# Editing a minibinder against a Colwelliaceae FAD-binding oxidoreductase

The target, an FAD-binding oxidoreductase from Colwelliaceae: MIVICITLWFFNFSLFDRNTLTPFISDGCSMFPDGTIKQKELWLNCCIQHDYEYWQGGTYQQKVASDQALKICVTDVGQPEIAALMMTGVSVGGTAYLPTKFRWGYGWPYPRLYGALSIEEQKKVKALQPLTLNNAID

The starting binder, 69 residues long: QSLLILKIILKIVRALARKFLKKVRKRLKKAKEKGADPEEIKKLEGQIEDMEDEIEDIEKLMEEADAAQ

The site combines helical target residues such as Y60, Q61 and V92 with loop residues such as T95, Y97, L98, L113 and Y114. The binder's first helix lies along V92, L98 and Y97, while its second faces Y60, Y97 and Y114.

All structures and binding outcomes here are computed, not measured. Each variant is made from, and compared with, the best design so far, called the incumbent.

## 1. A17S and D50F

Q: Binder A17 rests on target Y97, and D50 on target T59, Y60 and Y114. How do A17S and D50F alter recognition?

A: Predicted recognition worsens, so the incumbent stays. Serine keeps Y97, and phenylalanine adds target Q61 and G115. Extra contacts evidently do not guarantee improvement.

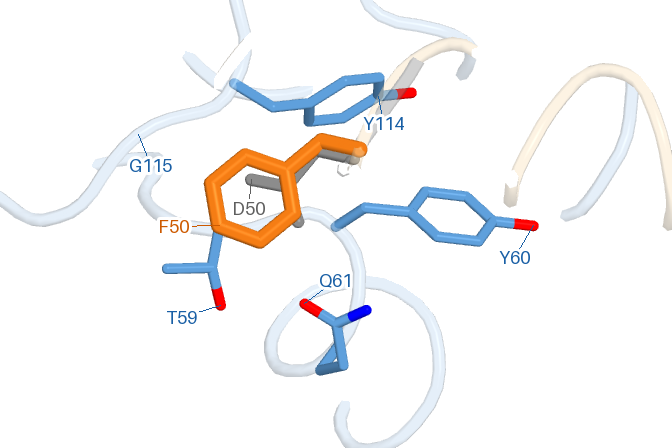
D50F beside target Y60, Q61 and Y114, with the old side chain gray, the new orange and the target's residues blue. Here and below, any dashes link polar atoms that lie close in one sampled model; the discussion ignores those that don't recur across predictions.

## 2. L10R and D53E

Q: Binder L10 touches target V92, while D53 meets target Y60 and hydrogen-bonds to Q61. Does the L10R, D53E variant hold on more tightly?

A: Seemingly not; its modelled grip stays similar, and neither edit is kept. The contacts persist, perhaps because arginine's carbon stem substitutes for leucine and glutamate preserves the acid.

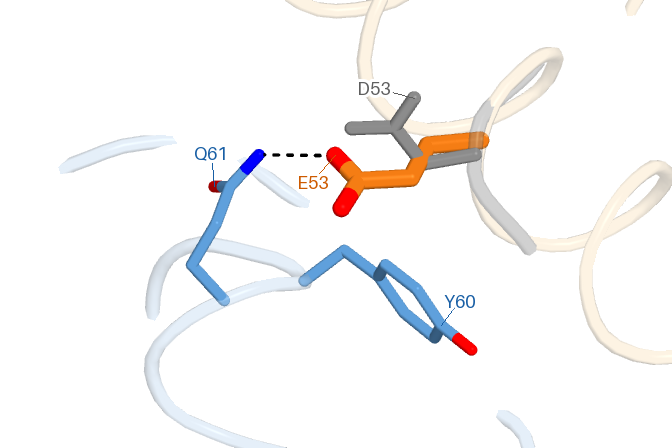
D53E beside target Y60 and Q61.

## 3. L16P, D50P and E54K

Q: Binder L16 touches target Y97, and D50 sits against target Y60. Binder E54 nestles among target Y60, Y97 and Y114, hydrogen-bonding to T95, Y97 and Y114. Good or bad for binding: L16P, D50P and E54K?

A: Very bad, by prediction, with no reliable complex. Prolines probably disrupt both helices, and lysine cannot accept hydrogen bonds as glutamate does.

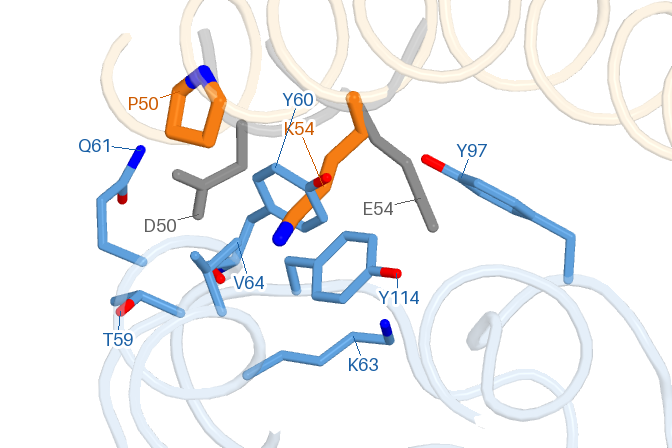
E54K and D50P overlaid on the incumbent's pose, near target Y60, Y97 and Y114.

## 4. Q1N and I9L

Q: Binder Q1 has no lasting contact, and first-helix I9 grazes target V92. Please excuse the basic question, but what do Q1N and I9L do to affinity?

A: They raise predicted affinity, giving a new incumbent. N1 stays free while L9 settles onto V92, suggesting that leucine's shape suits this hydrophobic spot, though neither edit is tested alone.

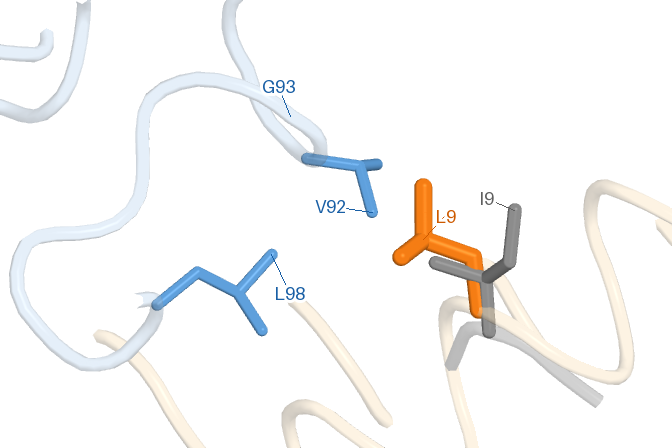
I9L beside target V92, G93 and L98.

## 5. D50S, E54Y and D57E

Q: Binder D50, E54 and D57 all touch target Y60, with D50 bonding to its backbone and D57 to its side chain. How do D50S, E54Y and D57E alter recognition?

A: Predicted recognition worsens sharply. Both Y60 hydrogen bonds vanish, though S50 gains one to target Q61. Y54 still bonds to target T95 but no longer to Y97 or Y114. The depleted polar network is a likely cause.

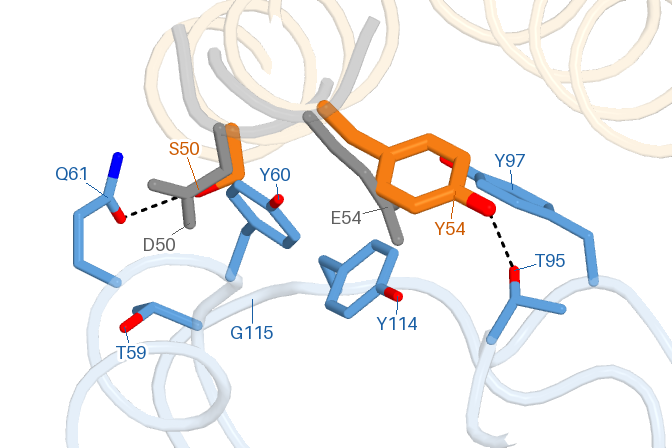
E54Y and D50S near target Y60, Q61, T95 and Y114.

## 6. L9I, D50E and L61E

Q: Binder L9 presses on target V92, L61 skims it, and D50 meets target T59, Y60 and Y114. Does the L9I, D50E, L61E variant hold on more tightly?

A: Seemingly not; its computed grip loosens. E50 keeps aspartate's contacts, but I9 withdraws from V92, E61 only brushes target S91 and V92, and binder M51 loses target L113. Poorer hydrophobic packing may be responsible.

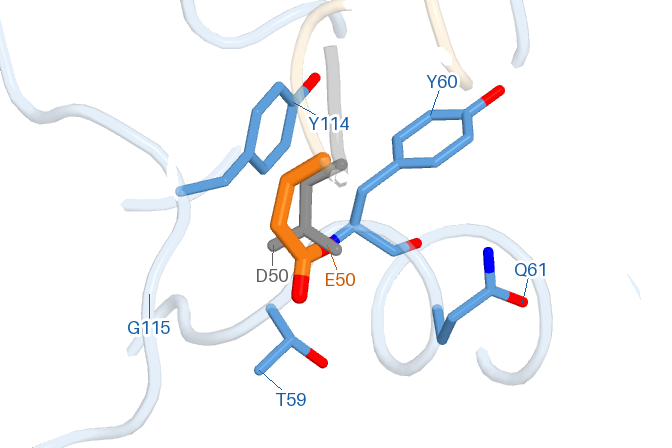
D50E beside target T59, Y60 and Y114.

## 7. L6Y, D50G and L61K

Q: Binder L6 and L61 only graze target V92, while D50 bonds to target Y60's backbone. Good or bad for binding: L6Y, D50G and L61K?

A: Good, as modelled, and all three join the incumbent. Y6 covers target T88 and V92, and K61 leans on V92. These longer side chains may outweigh G50's near absence of contact and the packing lost at target L98 and L113.

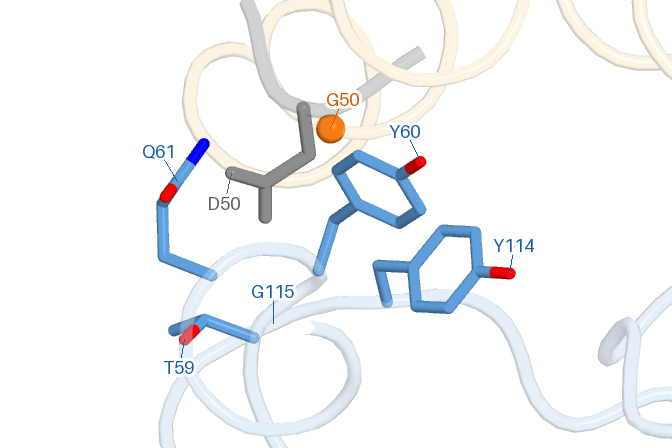
D50G beside target T59, Y60 and Y114.

## 8. A17F and E54M

Q: Binder A17 and E54 both touch target Y97. At the risk of a basic question, what do A17F and E54M do to affinity?

A: They greatly reduce expected affinity, leaving the binder's placement uncertain. Phenylalanine may crowd Y97, and methionine lacks glutamate's hydrogen-bonding oxygens.

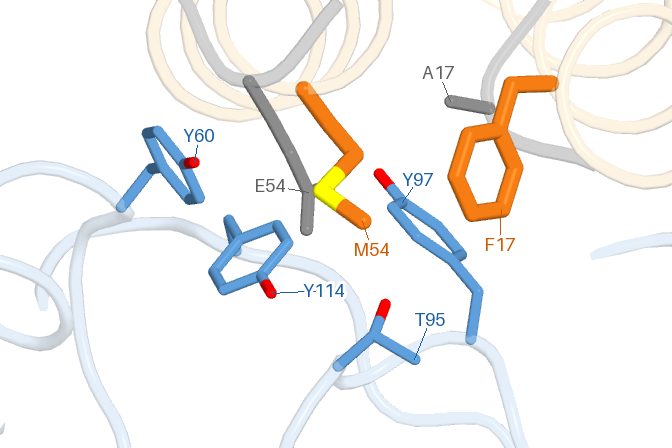
E54M and A17F near target T95, Y97 and Y114.

## 9. L9D, L10N and E54M

Q: Binder L9 and L10 cover target V92, and E54 bonds to three target hydroxyls. How do L9D, L10N and E54M alter recognition?

A: Predicted recognition is far worse, and no dependable arrangement emerges. The chemistry looks inverted, offering polar groups to valine and a nonpolar one to hydroxyls.

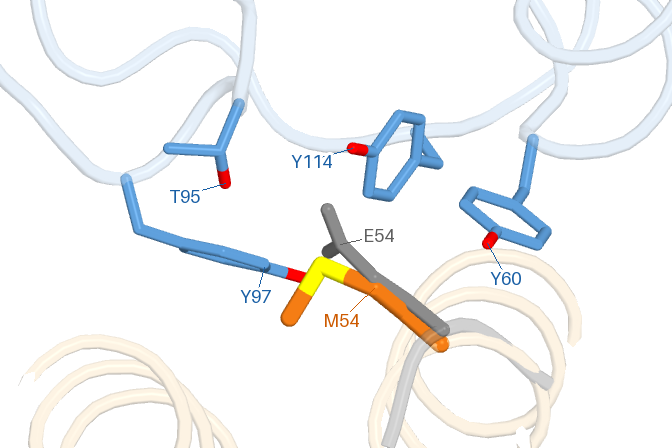
E54M beside target Y60, T95, Y97 and Y114.

## 10. V13F, K23L and G50I

Q: Binder V13 touches target T95, K23 touches target F11, and G50 skims target Y60 and Y114. Does the V13F, K23L, G50I variant hold on more tightly?

A: Seemingly not; its modelled grip loosens greatly. The binder shifts: F13 meets target V92, G93 and L98, L23 meets target F10, and I50 meets target Y60, Y97 and Y114. Binder Y6 and L9 lose V92, perhaps displaced by the added bulk.

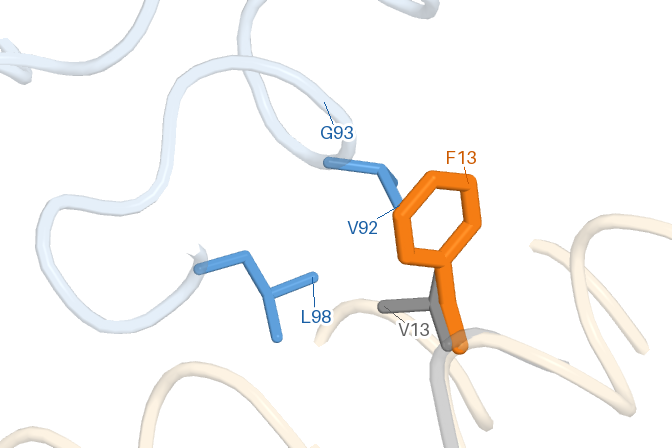
V13F near target V92, G93 and L98, with the old binder overlaid on the new pose.

## 11. L9F, A17G and D57E

Q: Binder L9 rests on target V92, A17 rests on target Y97, and D57 bonds to target Y60. Good or bad for binding: L9F, A17G and D57E?

A: Very bad, in the prediction. F9 spreads onto target G93 and L98, but binder Y6 loses target T88 and V92, and G17 and E57 scarcely reach their partners. Several losses probably add up.

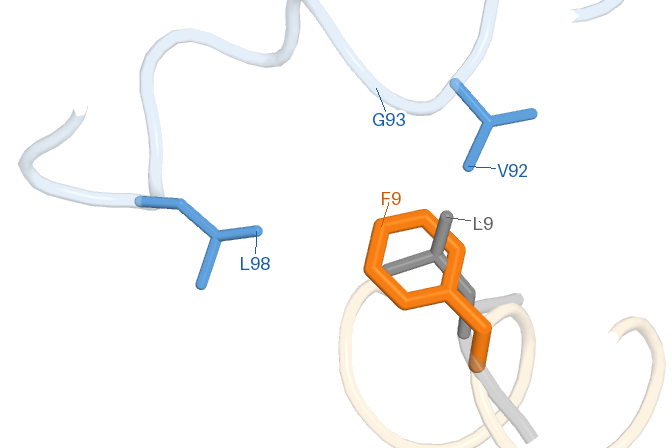
L9F beside target V92, G93 and L98.

## 12. K43E and E54I

Q: Binder K43 has no lasting contact, whereas E54 sits among the target's tyrosines. Forgive the simple question, but what do K43E and E54I do to affinity?

A: They sharply reduce predicted affinity, and no convincing complex forms. Suspicion falls on isoleucine, whose side chain cannot hydrogen-bond.

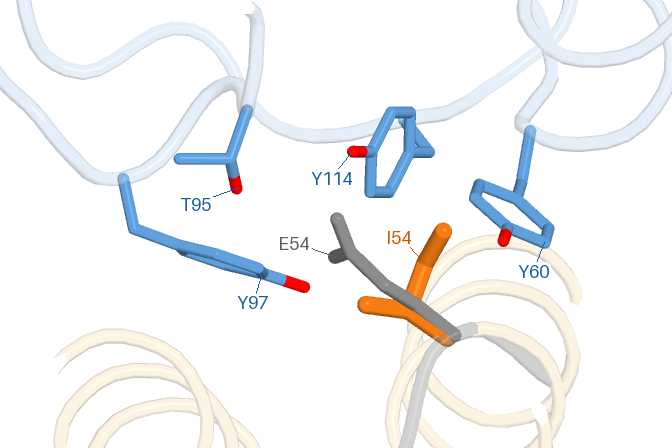
E54I overlaid on the incumbent's pose, near target T95, Y97 and Y114.

## 13. K19E, R27D and E54Y

Q: Binder K19 brushes target F11, R27 has no steady partner, and E54 bonds to target T95, Y97 and Y114. How do K19E, R27D and E54Y alter recognition?

A: Computed recognition worsens greatly, with no trustworthy placement. Tyrosine may be too bulky for position 54, although the two charge reversals could contribute.

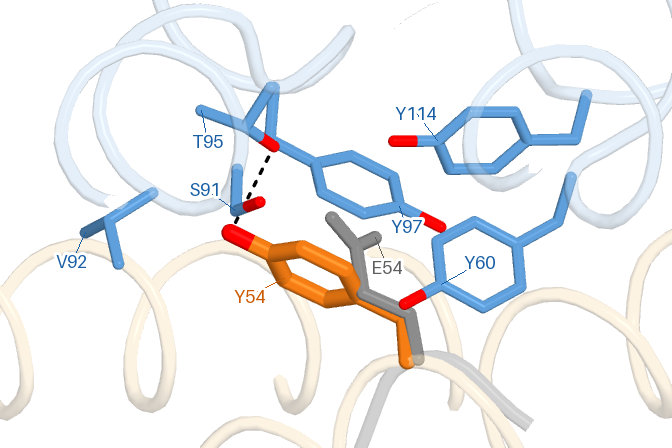
E54Y beside target Y60, T95, Y97 and Y114.

## 14. F20Y, E54L and K61Y

Q: Binder F20 touches target F11, Y97, P111 and L113, E54 holds its hydrogen bonds, and K61 touches target V92. Does the F20Y, E54L, K61Y variant hold on more tightly?

A: Seemingly not; its predicted grip is far looser and its position unresolved. Removing E54's polar tip is again the likeliest cause.

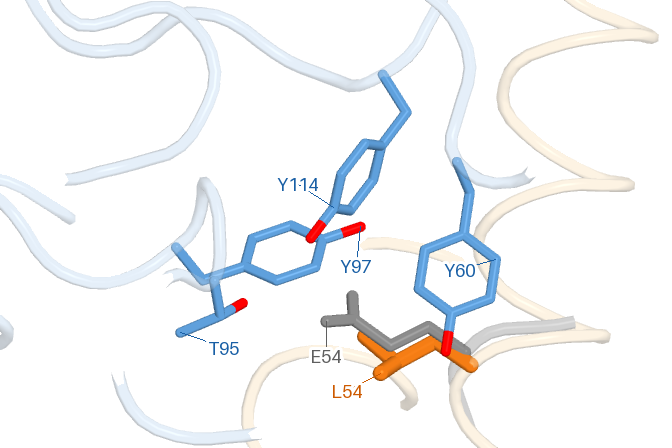
E54L beside target Y60, T95, Y97 and Y114.

## 15. K30E and M51A

Q: Binder K30 has no steady partner, and second-helix M51 lies against target Y97. Good or bad for binding: K30E and M51A?

A: Good, by prediction, and this variant becomes the incumbent. Y97 now hydrogen-bonds to A51's backbone instead of E54, and binder V13 regains target L98. The smaller side chain may let Y97 approach the helix, though K30E could also matter.

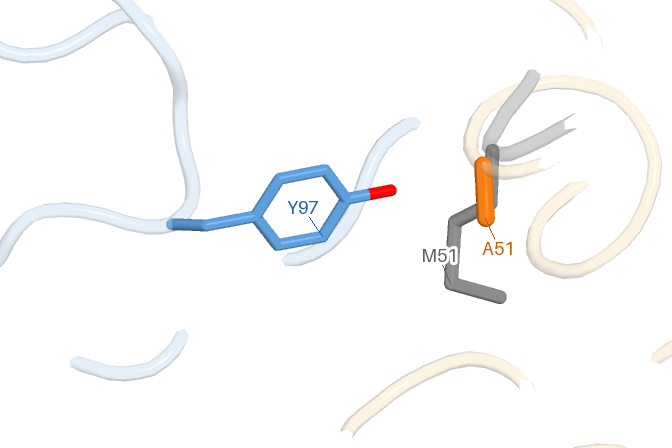
M51A beside target Y97.

## 16. F20I and E54Q

Q: Binder F20 covers target Y97, P111 and L113, while E54 bonds to target T95 and Y114. Please excuse the basic question, but what do F20I and E54Q do to affinity?

A: They leave expected affinity about the same, so the incumbent stays. I20 loses P111 and Q54 loses contact with Y97, but both hydrogen bonds survive. This suggests that bonding matters more than charge at position 54.

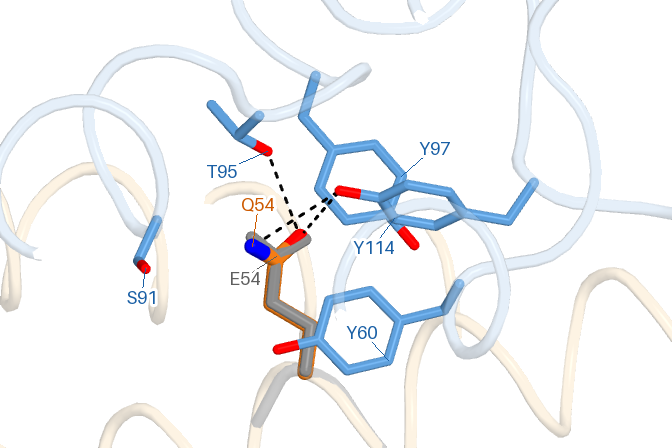
E54Q near target T95 and Y114, with the old binder overlaid on the new pose.

## 17. E54L and D57L

Q: Binder E54 bonds to target T95 and Y114, and D57 to target Y60. How do E54L and D57L alter recognition?

A: Modelled recognition deteriorates severely, leaving no credible complex. Leucines probably leave those target hydroxyls without partners.

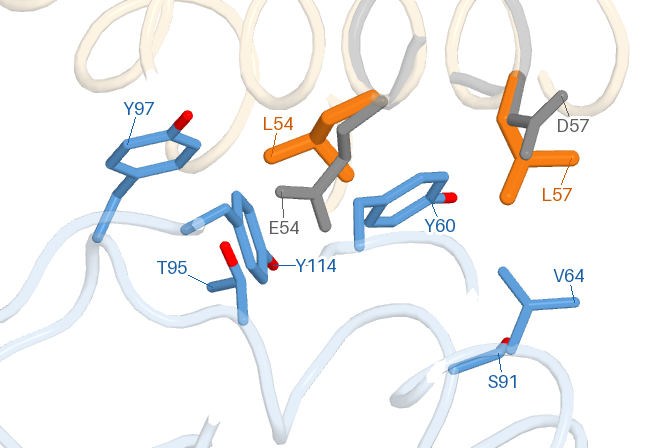
E54L and D57L overlaid on the incumbent's pose, near target Y60, T95 and Y114.

## 18. I12K and K61R

Q: Binder I12 grazes target L98, and K61 leans on target V92. Does the I12K, K61R variant hold on more tightly?

A: Seemingly not; its predicted grip stays similar, and neither edit is kept. K12 remains peripheral, while R61 trades V92 packing for a hydrogen bond to target S91, apparently an even exchange.

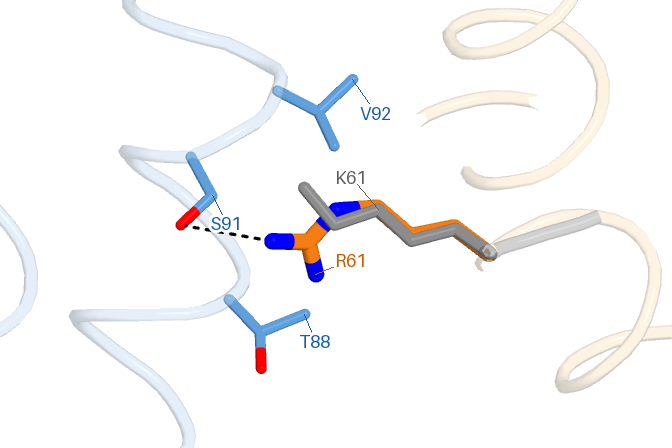
K61R beside target T88, S91 and V92.

## 19. P38E and E63K

Q: Binder P38 and E63, in the second helix, have no lasting target contacts. Good or bad for binding: P38E and E63K?

A: Neither, as computed, so the incumbent stands. The new residues do not engage the target either, which probably explains it.

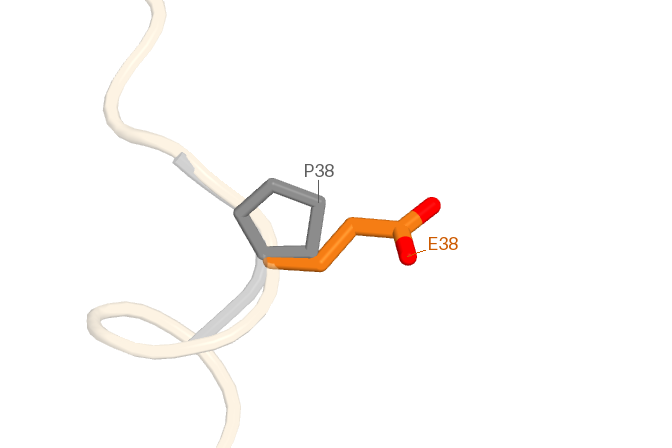
P38E, with no target residue close enough to draw.

## What this target wants

The best design is variant 15, predicted to bind far better than the start. It carries Q1N, L6Y, I9L, K30E, D50G, M51A and L61K.

Its sequence: NSLLIYKILLKIVRALARKFLKKVRKRLKEAKEKGADPEEIKKLEGQIEGAEDEIEDIEKKMEEADAAQ

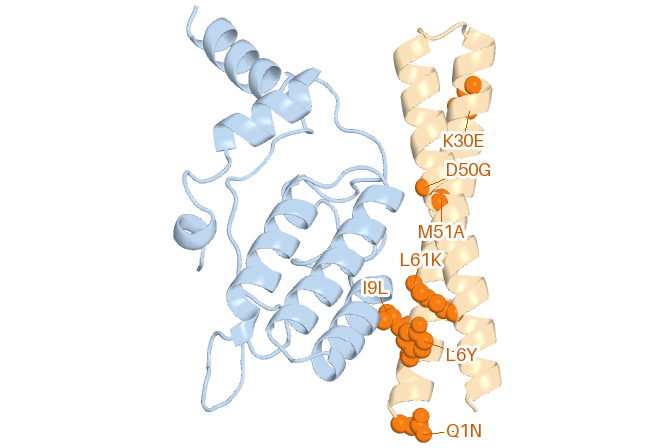
The final complex, with the target pale blue, the binder pale orange and side chains that differ from the start as orange spheres.

The predictions favor a polar centre on the binder's second helix. Position 54 suits glutamate, or apparently glutamine, bonding to target T95 and Y114. Beside it, binder D57 bonds to target Y60, and either acid at 53 reaches target Q61.

Around that centre, they favor close packing. Binder Y6, L9, L10 and K61 surround target V92, V13 meets target T95 and L98, and L16, A17 and F20 cover target Y97. Small residues at 50 and 51 fit well.

They disfavor nonpolar, aromatic or positive residues at 54, prolines within the contacting helices, and extra bulk at 13, 17 or 50. Because every variant combines edits, these preferences for individual positions remain inferences.